# Antibody replacements against an MSMEG_0570 family protein

The target is the MSMEG_0570 family nitrogen starvation response protein from Gammaproteobacteria.

Target sequence: MPALNFKVRWPDGSIDVCYSPSTVLHEYLKETQCYSVSEFLTRARSALNEASARVERKYGYQCSSAMDQLGRINMKAAKFNQDDDGRVEIISITP

Starting Fv, with heavy (H:) and light (L:) chains each numbered sequentially: VH: QVQLRESGPGLVKPSQTLSLTCTVSGDSVSSSDNHWNWIRQRPGRGLEWIGYILSSGRTNYNPSLRSRIAISLETAKNQLSLRLSSVSAADTAIYYCAREGELEGGGTYWPTIGFWGQGTLVTVSS VL: DIQMTQSPSSLSASVGDRVTITCRASHNIKNSLNWYQQKPGKAPKLLIYAASNLHSGVPSRFSGSGSRTDFTLTISSLQPEDFAAYYCQQQYNFRVTFGQGTRLEIK

Here is the predicted structure of the unmutated complex.
């Protein structure tokens, strides 16, 4: 099951290289698209939870890297929750 | 190692379209996920951001100039271009192309305008 | 749109002086601010990124501080090569705005 990196630009301009253990990410996020911080968080959570579930079903053990990635996204998004004008850009999604 | 070089006519008449090309070496405009910027500096004035383009072709423009700007990629030549329509004397400036530089930190990067061309002077005059 | 007000517009100083240059943003830009130096006939050169981080190869006499709307560039002991123009640049929400610049001249 091929893994993906997705590069994300946050409202402050900072860029994170994020990891998904499954191509299911493509069902939730689109390259070059912008989302509100809250919508990005909702989509990223759904994508990474499903990706983790697929890895666990296929290999029989939990995918800690997917959950670690979701934790980092949650922490970063919290910096912008009181700032509803913030936009998140999906710069790239690459294998 | 990344190098950028602006080229185009040095003189443009009022009401015409200013067209510039930026030739890139040491990187690819089609496969890089960096912002490719145009920036200008009018005589005796400060720096003014014009806009950027991504390898996907997506653009973002300075709102004050947006109606007159077109930035595009010419991937076969590894170039980006700027077209600025309906020019006047106020568009006389040194024009720079520039690539985003990313400063690292444990999976977090801070974008800068890190790689600049030498600049090219365009004069708008009748 | 986010406006950057830089002050002073010009400044005369002597070698060895402590110099401060300020930028004020019209909106909260968190720490999305970079500082550049530009010498005559040259493209700008990065000094400080993300408000306070010194770019590699930049002398330690340069420092940046501030957040949200108020930012400061400081040169602790001015050197002859520091006479140049200085610009702040913000990049919040994918838009780029430069301050109008500060010319630092020899007294």
């Amino acid at each position: 099951m091929p893994a993906l990196n997705f590069k994300v630009r946050w409202p402050d301009g900072s860029i994170d290289v994020c990891y998904s253990p499954s191509t299911v990410l493509h069902e939730y996020l689109k390259e070059t698209q912008c989302y509100s911080v809250s919508e990005f968080l909702t989509r990223a959570r759904s994508a990474l939870n499903e990706a983790s579930a697929r890895v666990e079903r296929k290999y029989g053990y939990q995918c800690s890297s997917a959950m670690d990635q979701l934790g980092r996204i949650n922490m970063k998004a919290a910096k912008f929750n009181q700032d509803d004008d913030g936009r998140v850009e999906i710069i790239s999604i690459t294998p | 190692q990344v190098q950028l070089r602006e080229s185009g006519p040095g003189l443009v008449k009022p009401s015409q379209t200013l067209s510039l090309t930026c030739t890139v070496s040491g990187d690819s405009v089609s496969s890089s996920d960096n912002h490719w910027n145009w920036i200008r500096q009018r005589p005796g004035r400060g720096l003014e951001w014009i806009g950027y383009i991504l390898s996907s072709g997506r653009t973002n423009y300075n709102p004050s100039l947006r109606s007159r700007i077109a930035i595009s990629l010419e991937t076969a030549k590894n170039q980006l271009s700027l077209r600025l329509s309906s020019v006047s004397a106020a568009d006389t400036a040194i024009y720079y192309c520039a690539r985003e530089g990313e400063l690292e930190g444990g999976g977090t990067y801070w974008p800068t305008i890190g790689f600049w061309g030498q600049g090219t002077l365009v004069t708008v005059s009748s | 749109d986010i406006q950057m007000t830089q002050s002073p517009s010009s400044l005369s100083a002597s070698v060895g002086d402590r110099v401060t240059i300020t930028c004020r943003a019209s909106h909260n830009i968190k720490n999305s601010l970079n500082w550049y130096q530009q010498k005559p006939g040259k493209a700008p050169k990065l000094l400080i990124y993300a408000a306070s981080n010194l770019h590699s190869g930049v002398p330690s006499r340069f420092s940046g501080s501030g957040s949200r709307t108020d930012f400061t560039l400081t040169i602790s002991s001015l050197q002859p090569e520091d006479f140049a123009a200085y610009y702040c640049q913000q990049q919040y929400n994918f838009r780029v705005t430069f301050g109008q610049g500060t010319r630092l001249e020899i007294k």

All structures and binding effects here are computed predictions, not laboratory measurements.

## Trial 1: S to D at position H:56

H:S56, in CDR-H2, only grazes target T32. With aspartate here, predicted binding holds steady versus the starting design, which remains the parent. H:D56 grazes the same residue, so its charge seems to find no partner. Elsewhere, H:D33 loses a hydrogen bond to target S92.

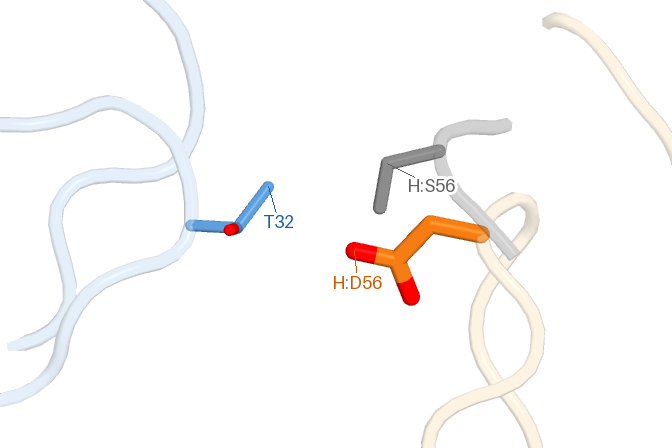
S to D at position H:56 beside target T32, with the old side chain gray, the new one orange and the target blue. Dashes in these pictures mark polar contacts in a single prediction; some don't hold up in repeat predictions, and the text doesn't count them.

## Trial 2: G to K at position H:107

H:G107, in CDR-H3, shares a backbone hydrogen bond with target V17. Lysine leaves predicted affinity as is, and the parent stands. The bond survives, and this main-chain contact appears to gain nothing from a long side chain.

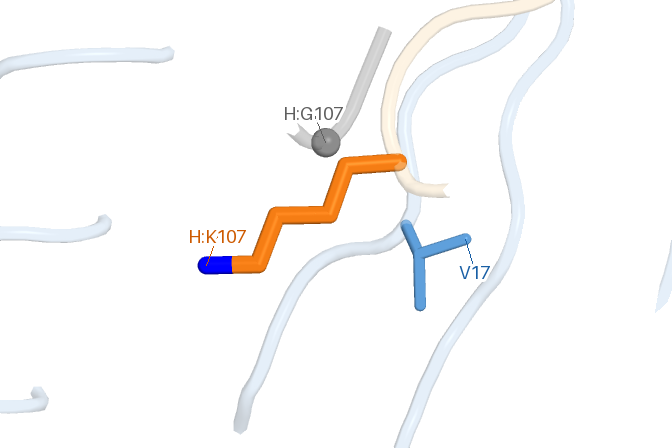
G to K at position H:107, with target V17.

## Trial 3: S to T at position L:32

L:S32, in CDR-L1, rests against target D12 and hydrogen-bonds to its backbone. Relative to the parent, threonine makes a poorer predicted binder and is dropped. L:T32 still touches D12 but loses the bond. Its extra methyl group may keep the hydroxyl from lining up.

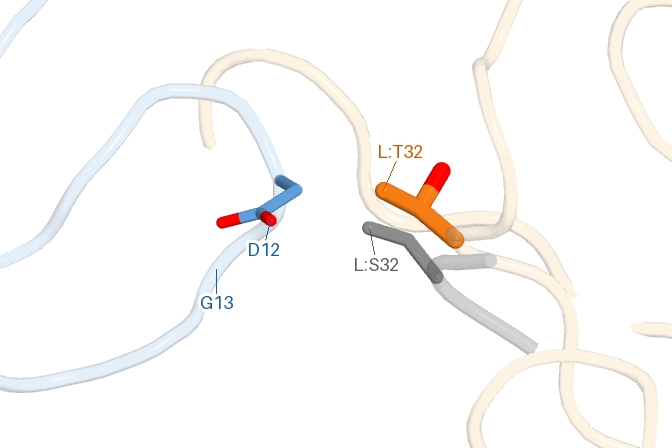
S to T at position L:32, with target D12 and G13.

## Trial 4: Y to D at position H:109

H:Y109, in CDR-H3, lies against target I15, and their backbones share a hydrogen bond. The computed call for aspartate is a large loss, so tyrosine stays. No reliable model of the complex emerges. A short, charged group is probably a poor substitute for a ring beside isoleucine.

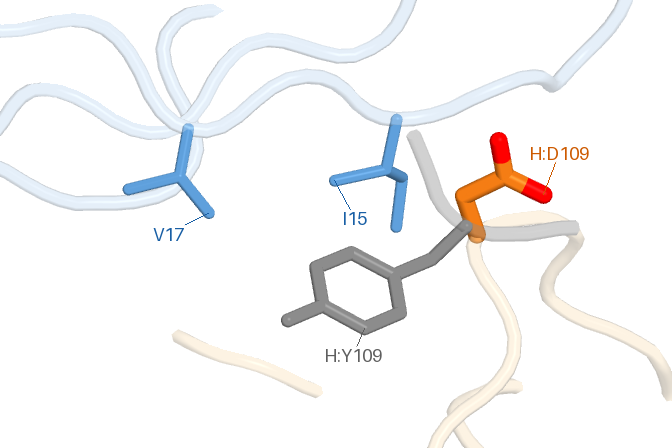
Y to D at position H:109, with target I15 and V17.

## Trial 5: E to R at position H:100

H:E100, in CDR-H3, forms a salt bridge with target R9. With arginine, predicted binding deteriorates sharply, and the parent is kept. The variant cannot be placed on the target with confidence. The likely cause is charge reversal, which turns attraction to R9 into repulsion.

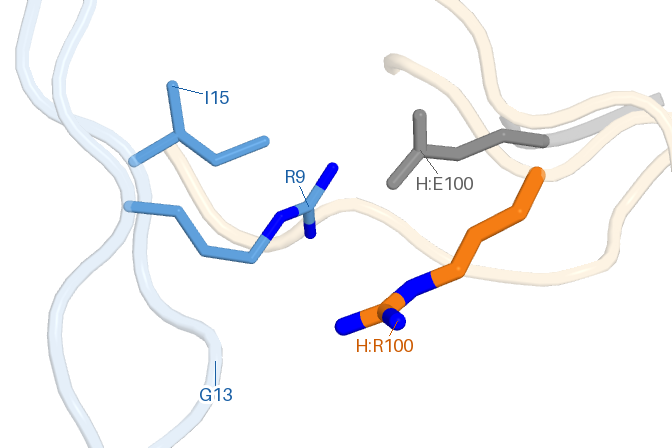
E to R at position H:100, overlaid on the parent's pose, with target R9, G13 and I15.

## Trial 6: L to F at position H:54

H:L54, in CDR-H2, makes only marginal contact with target E89. Phenylalanine improves predicted affinity, and this variant becomes the parent. The ring settles against target T32 and I91, suggesting that it covers nonpolar surface that leucine misses. Among other shifts, H:R58 gains contact with target E89, while H:D33 and H:H35 lose hydrogen bonds to target S92 and R9, respectively.

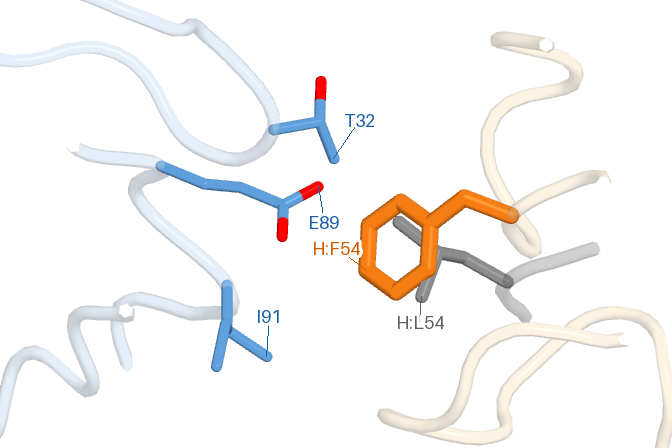
L to F at position H:54, with target T32, E89 and I91.

## Trial 7: V to A at position L:96

L:V96, in CDR-L3, has no persistent contact with the target. Relative to the parent, alanine gives a poorer modelled binder and is discarded. It makes no lasting contact either, so the contacts do not explain the loss. Valine may support the loop or the pairing of the chains.

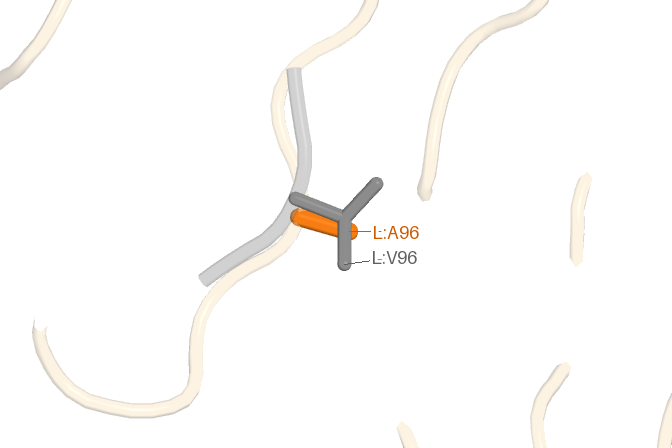
V to A at position L:96, with no target residue near enough to draw.

## Trial 8: N to Q at position L:31

L:N31, in CDR-L1, just brushes target D12. The computed call for glutamine is a gain, and it is carried forward. L:Q31 has no stable target contact, but neighbouring L:K30 now leans on target D12 and forms a salt bridge with target D83. H:T108 also gains a hydrogen bond to the backbone of target I15. The benefit looks indirect, perhaps through a change in how the loop sits.

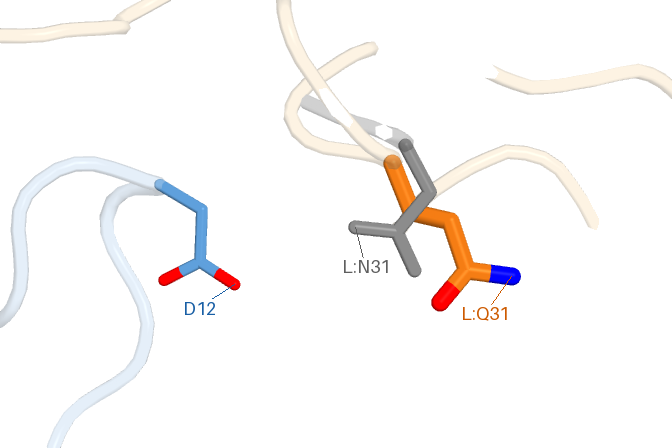
N to Q at position L:31, with target D12.

## Trial 9: S to R at position H:32

H:S32, in CDR-H1, does not consistently touch the target. With arginine, predicted binding deteriorates greatly, and the parent stands. H:R32 forms a salt bridge with target E31 and contacts target S92, but hydrogen bonds from H:H35 to target E89 and from H:T108 to target I15 disappear. Fitting the long side chain may disturb the interface, although the contacts hardly explain so large a loss.

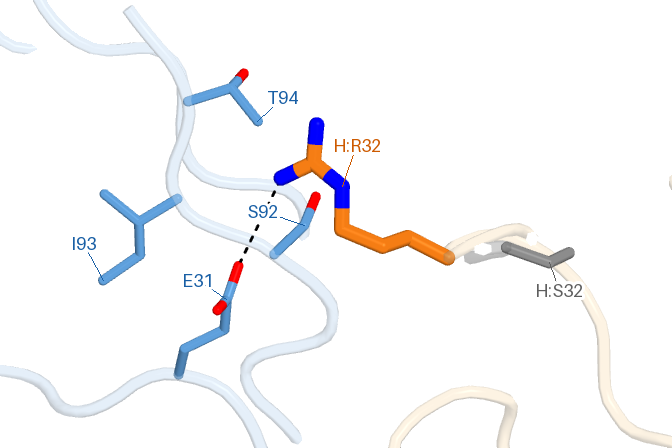
S to R at position H:32, with target E31, S92, I93 and T94.

## Trial 10: F to K at position H:54

H:F54 covers target T32 and I91. Lysine weakens predicted affinity, so phenylalanine stays. H:K54 makes a salt bridge with target E89 but also lies near the positive charge of target R9. The new ion pair apparently cannot repay that repulsion and the lost ring packing.

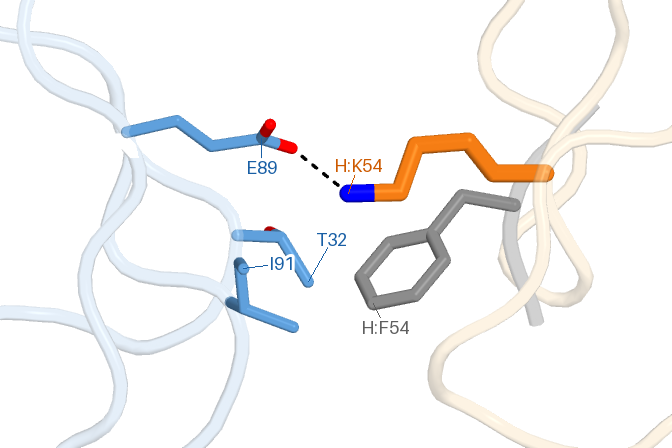
F to K at position H:54, with target T32, E89 and I91.

## Trial 11: E to L at position H:100

H:E100 pairs its charge with target R9. Relative to the parent, leucine makes a poorer predicted binder and is not kept. H:L100 holds no steady contact, and both H:D33 and H:F54 lose their packing against target I91. Removing the charge costs less than reversing it does in the earlier parent, consistent with a preference for an acid here.

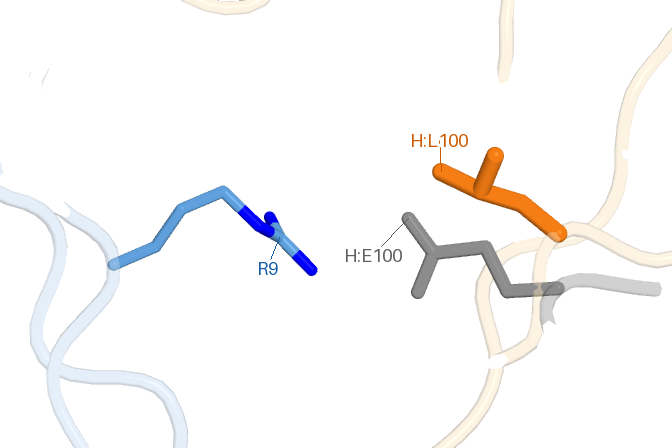
E to L at position H:100, with target R9.

## Trial 12: S to T at position H:56

In the current parent, H:S56 sits against target T32. The computed call for threonine is a loss, so serine stays. The T32 contact persists, but H:H35 and H:T108 each lose a hydrogen bond and L:K30 loses its salt bridge. Since aspartate is tolerated in the starting design, the trouble may be branching next to the backbone.

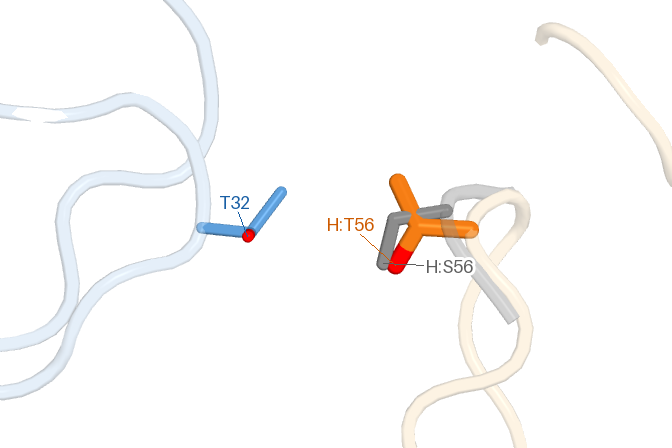
S to T at position H:56, with target T32.

## Trial 13: Y to A at position H:109

H:Y109 meets target I15 through both packing and a backbone hydrogen bond. With alanine, modelled binding deteriorates, and the parent is retained. H:A109 keeps the bond but loses the packing. The ring therefore seems to contribute, and the larger loss with aspartate may reflect an added penalty for charge.

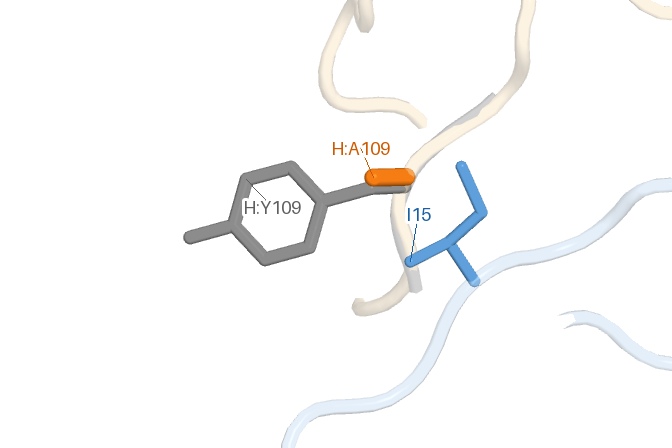
Y to A at position H:109, with target I15.

## Trial 14: P to G at position H:111

H:P111, in CDR-H3, nestles against target G13 and I15. Glycine severely weakens predicted affinity and is rejected. The modelled complex is too uncertain to read contacts from. Having no side chain, glycine plausibly gives up packing and leaves the loop too flexible.

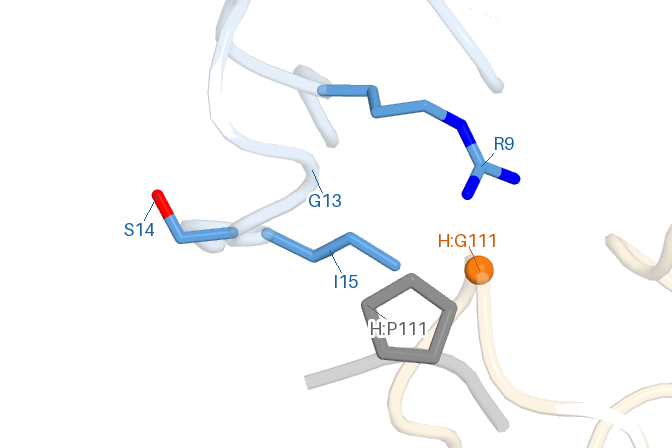
P to G at position H:111, overlaid on the parent's pose, with target R9, G13, S14 and I15.

## Trial 15: S to I at position L:32

L:S32 touches target D12 and bonds to its backbone. Relative to the parent, isoleucine makes a far poorer predicted binder and is dropped. L:I32 keeps the contact without the bond, and H:W110 no longer rests on D12. Together with the threonine result, this suggests a tight site that suits a small, unbranched hydroxyl side chain.

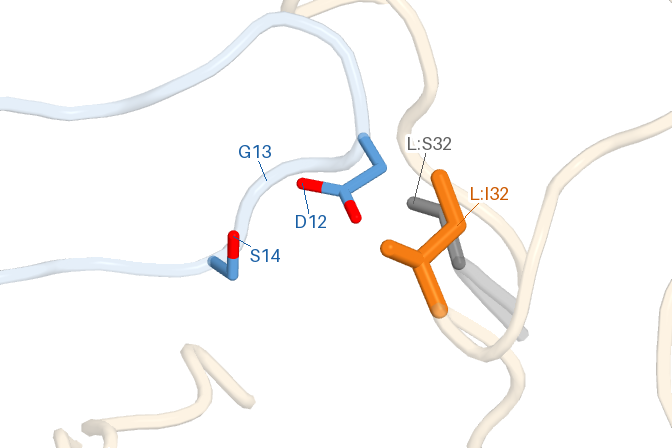
S to I at position L:32, with target D12, G13 and S14.

## Trial 16: T to N at position H:108

H:T108, in CDR-H3, hydrogen-bonds to target D16 and the backbone of target I15. The computed call for asparagine is essentially no change, and the parent stands. H:N108 instead contacts target S14 and bonds to target K76. The two sets of polar contacts seem to be of similar worth.

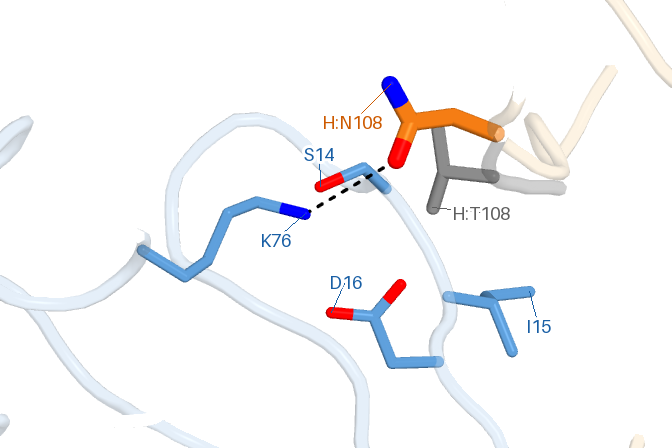
T to N at position H:108, with target S14, I15, D16 and K76.

## Trial 17: F to W at position L:94

L:F94, in CDR-L3, lies across target R9, R87, V88 and E89. With tryptophan, predicted binding holds steady, so phenylalanine stays. L:W94 keeps those contacts, reaches target C34 and hydrogen-bonds to the backbone of target W10. Contacts lost at H:T108 and L:K30 may offset these additions.

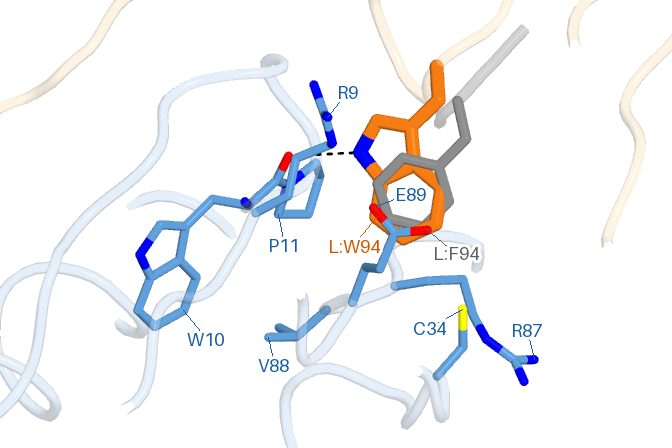
F to W at position L:94, with target R9, W10, C34, R87, V88 and E89.

## Trial 18: P to A at position H:111

H:P111 presses its ring against target G13 and I15. Alanine improves predicted affinity and is adopted. H:A111 contacts target R9 and I15 and forms a backbone hydrogen bond with target G13. H:W110 also gains contact with G13, while H:T108 loses its bond to target D16. Alanine has the backbone NH that proline lacks, which may account for the new bond. Glycine has it too, so alanine's methyl group probably supplies necessary packing and restraint.

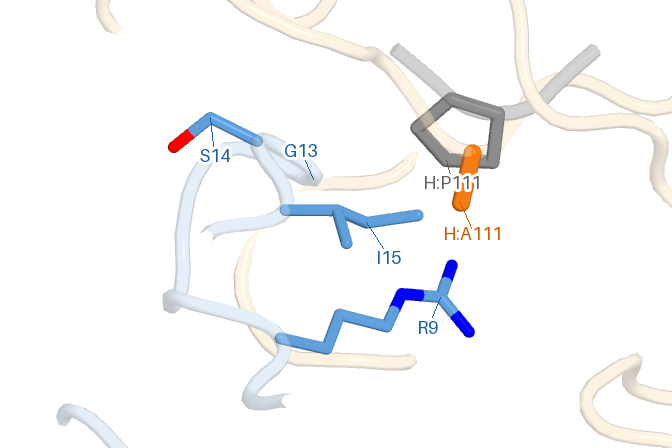
P to A at position H:111, with target R9, G13, S14 and I15.

## The resulting design

The best design carries L to F at position H:54, N to Q at position L:31 and P to A at position H:111. It is predicted to bind far better than the starting Fv, and its interface is modelled with confidence.

Final sequence: VH: QVQLRESGPGLVKPSQTLSLTCTVSGDSVSSSDNHWNWIRQRPGRGLEWIGYIFSSGRTNYNPSLRSRIAISLETAKNQLSLRLSSVSAADTAIYYCAREGELEGGGTYWATIGFWGQGTLVTVSS VL: DIQMTQSPSSLSASVGDRVTITCRASHNIKQSLNWYQQKPGKAPKLLIYAASNLHSGVPSRFSGSGSRTDFTLTISSLQPEDFAAYYCQQQYNFRVTFGQGTRLEIK

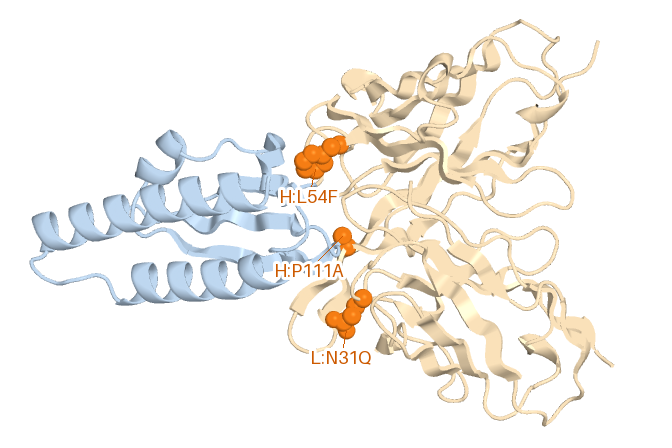
The whole final complex, with the target pale blue, the binder pale orange and the side chains that differ from the start as orange spheres.

## What this target wants from a binder

The predictions favor a CDR-H3 that pairs its backbone with target G13 and I15. Alanine suits H:111 better than proline, and tyrosine suits H:109 better than alanine or aspartate. They also favor an acid at H:100 facing target R9. H:D33 and H:E102 likewise pair with target K7, although neither is varied here.

Aromatic rings are favored around target E89: phenylalanine at H:54, reaching target T32 and I91, and either phenylalanine or tryptophan at L:94. Near target D12, the models prefer serine at L:32 and, apparently indirectly, glutamine at L:31. The untested L:Y92 and L:N93 add hydrogen bonds to the adjacent target loops. H:107 tolerates lysine, and H:108 tolerates asparagine.

The predictions disfavor positive side chains at H:32, H:54 and H:100, even where a new salt bridge forms. They also argue against branching next to the backbone at L:32 and H:56, trimming L:V96 to alanine, and glycine at H:111.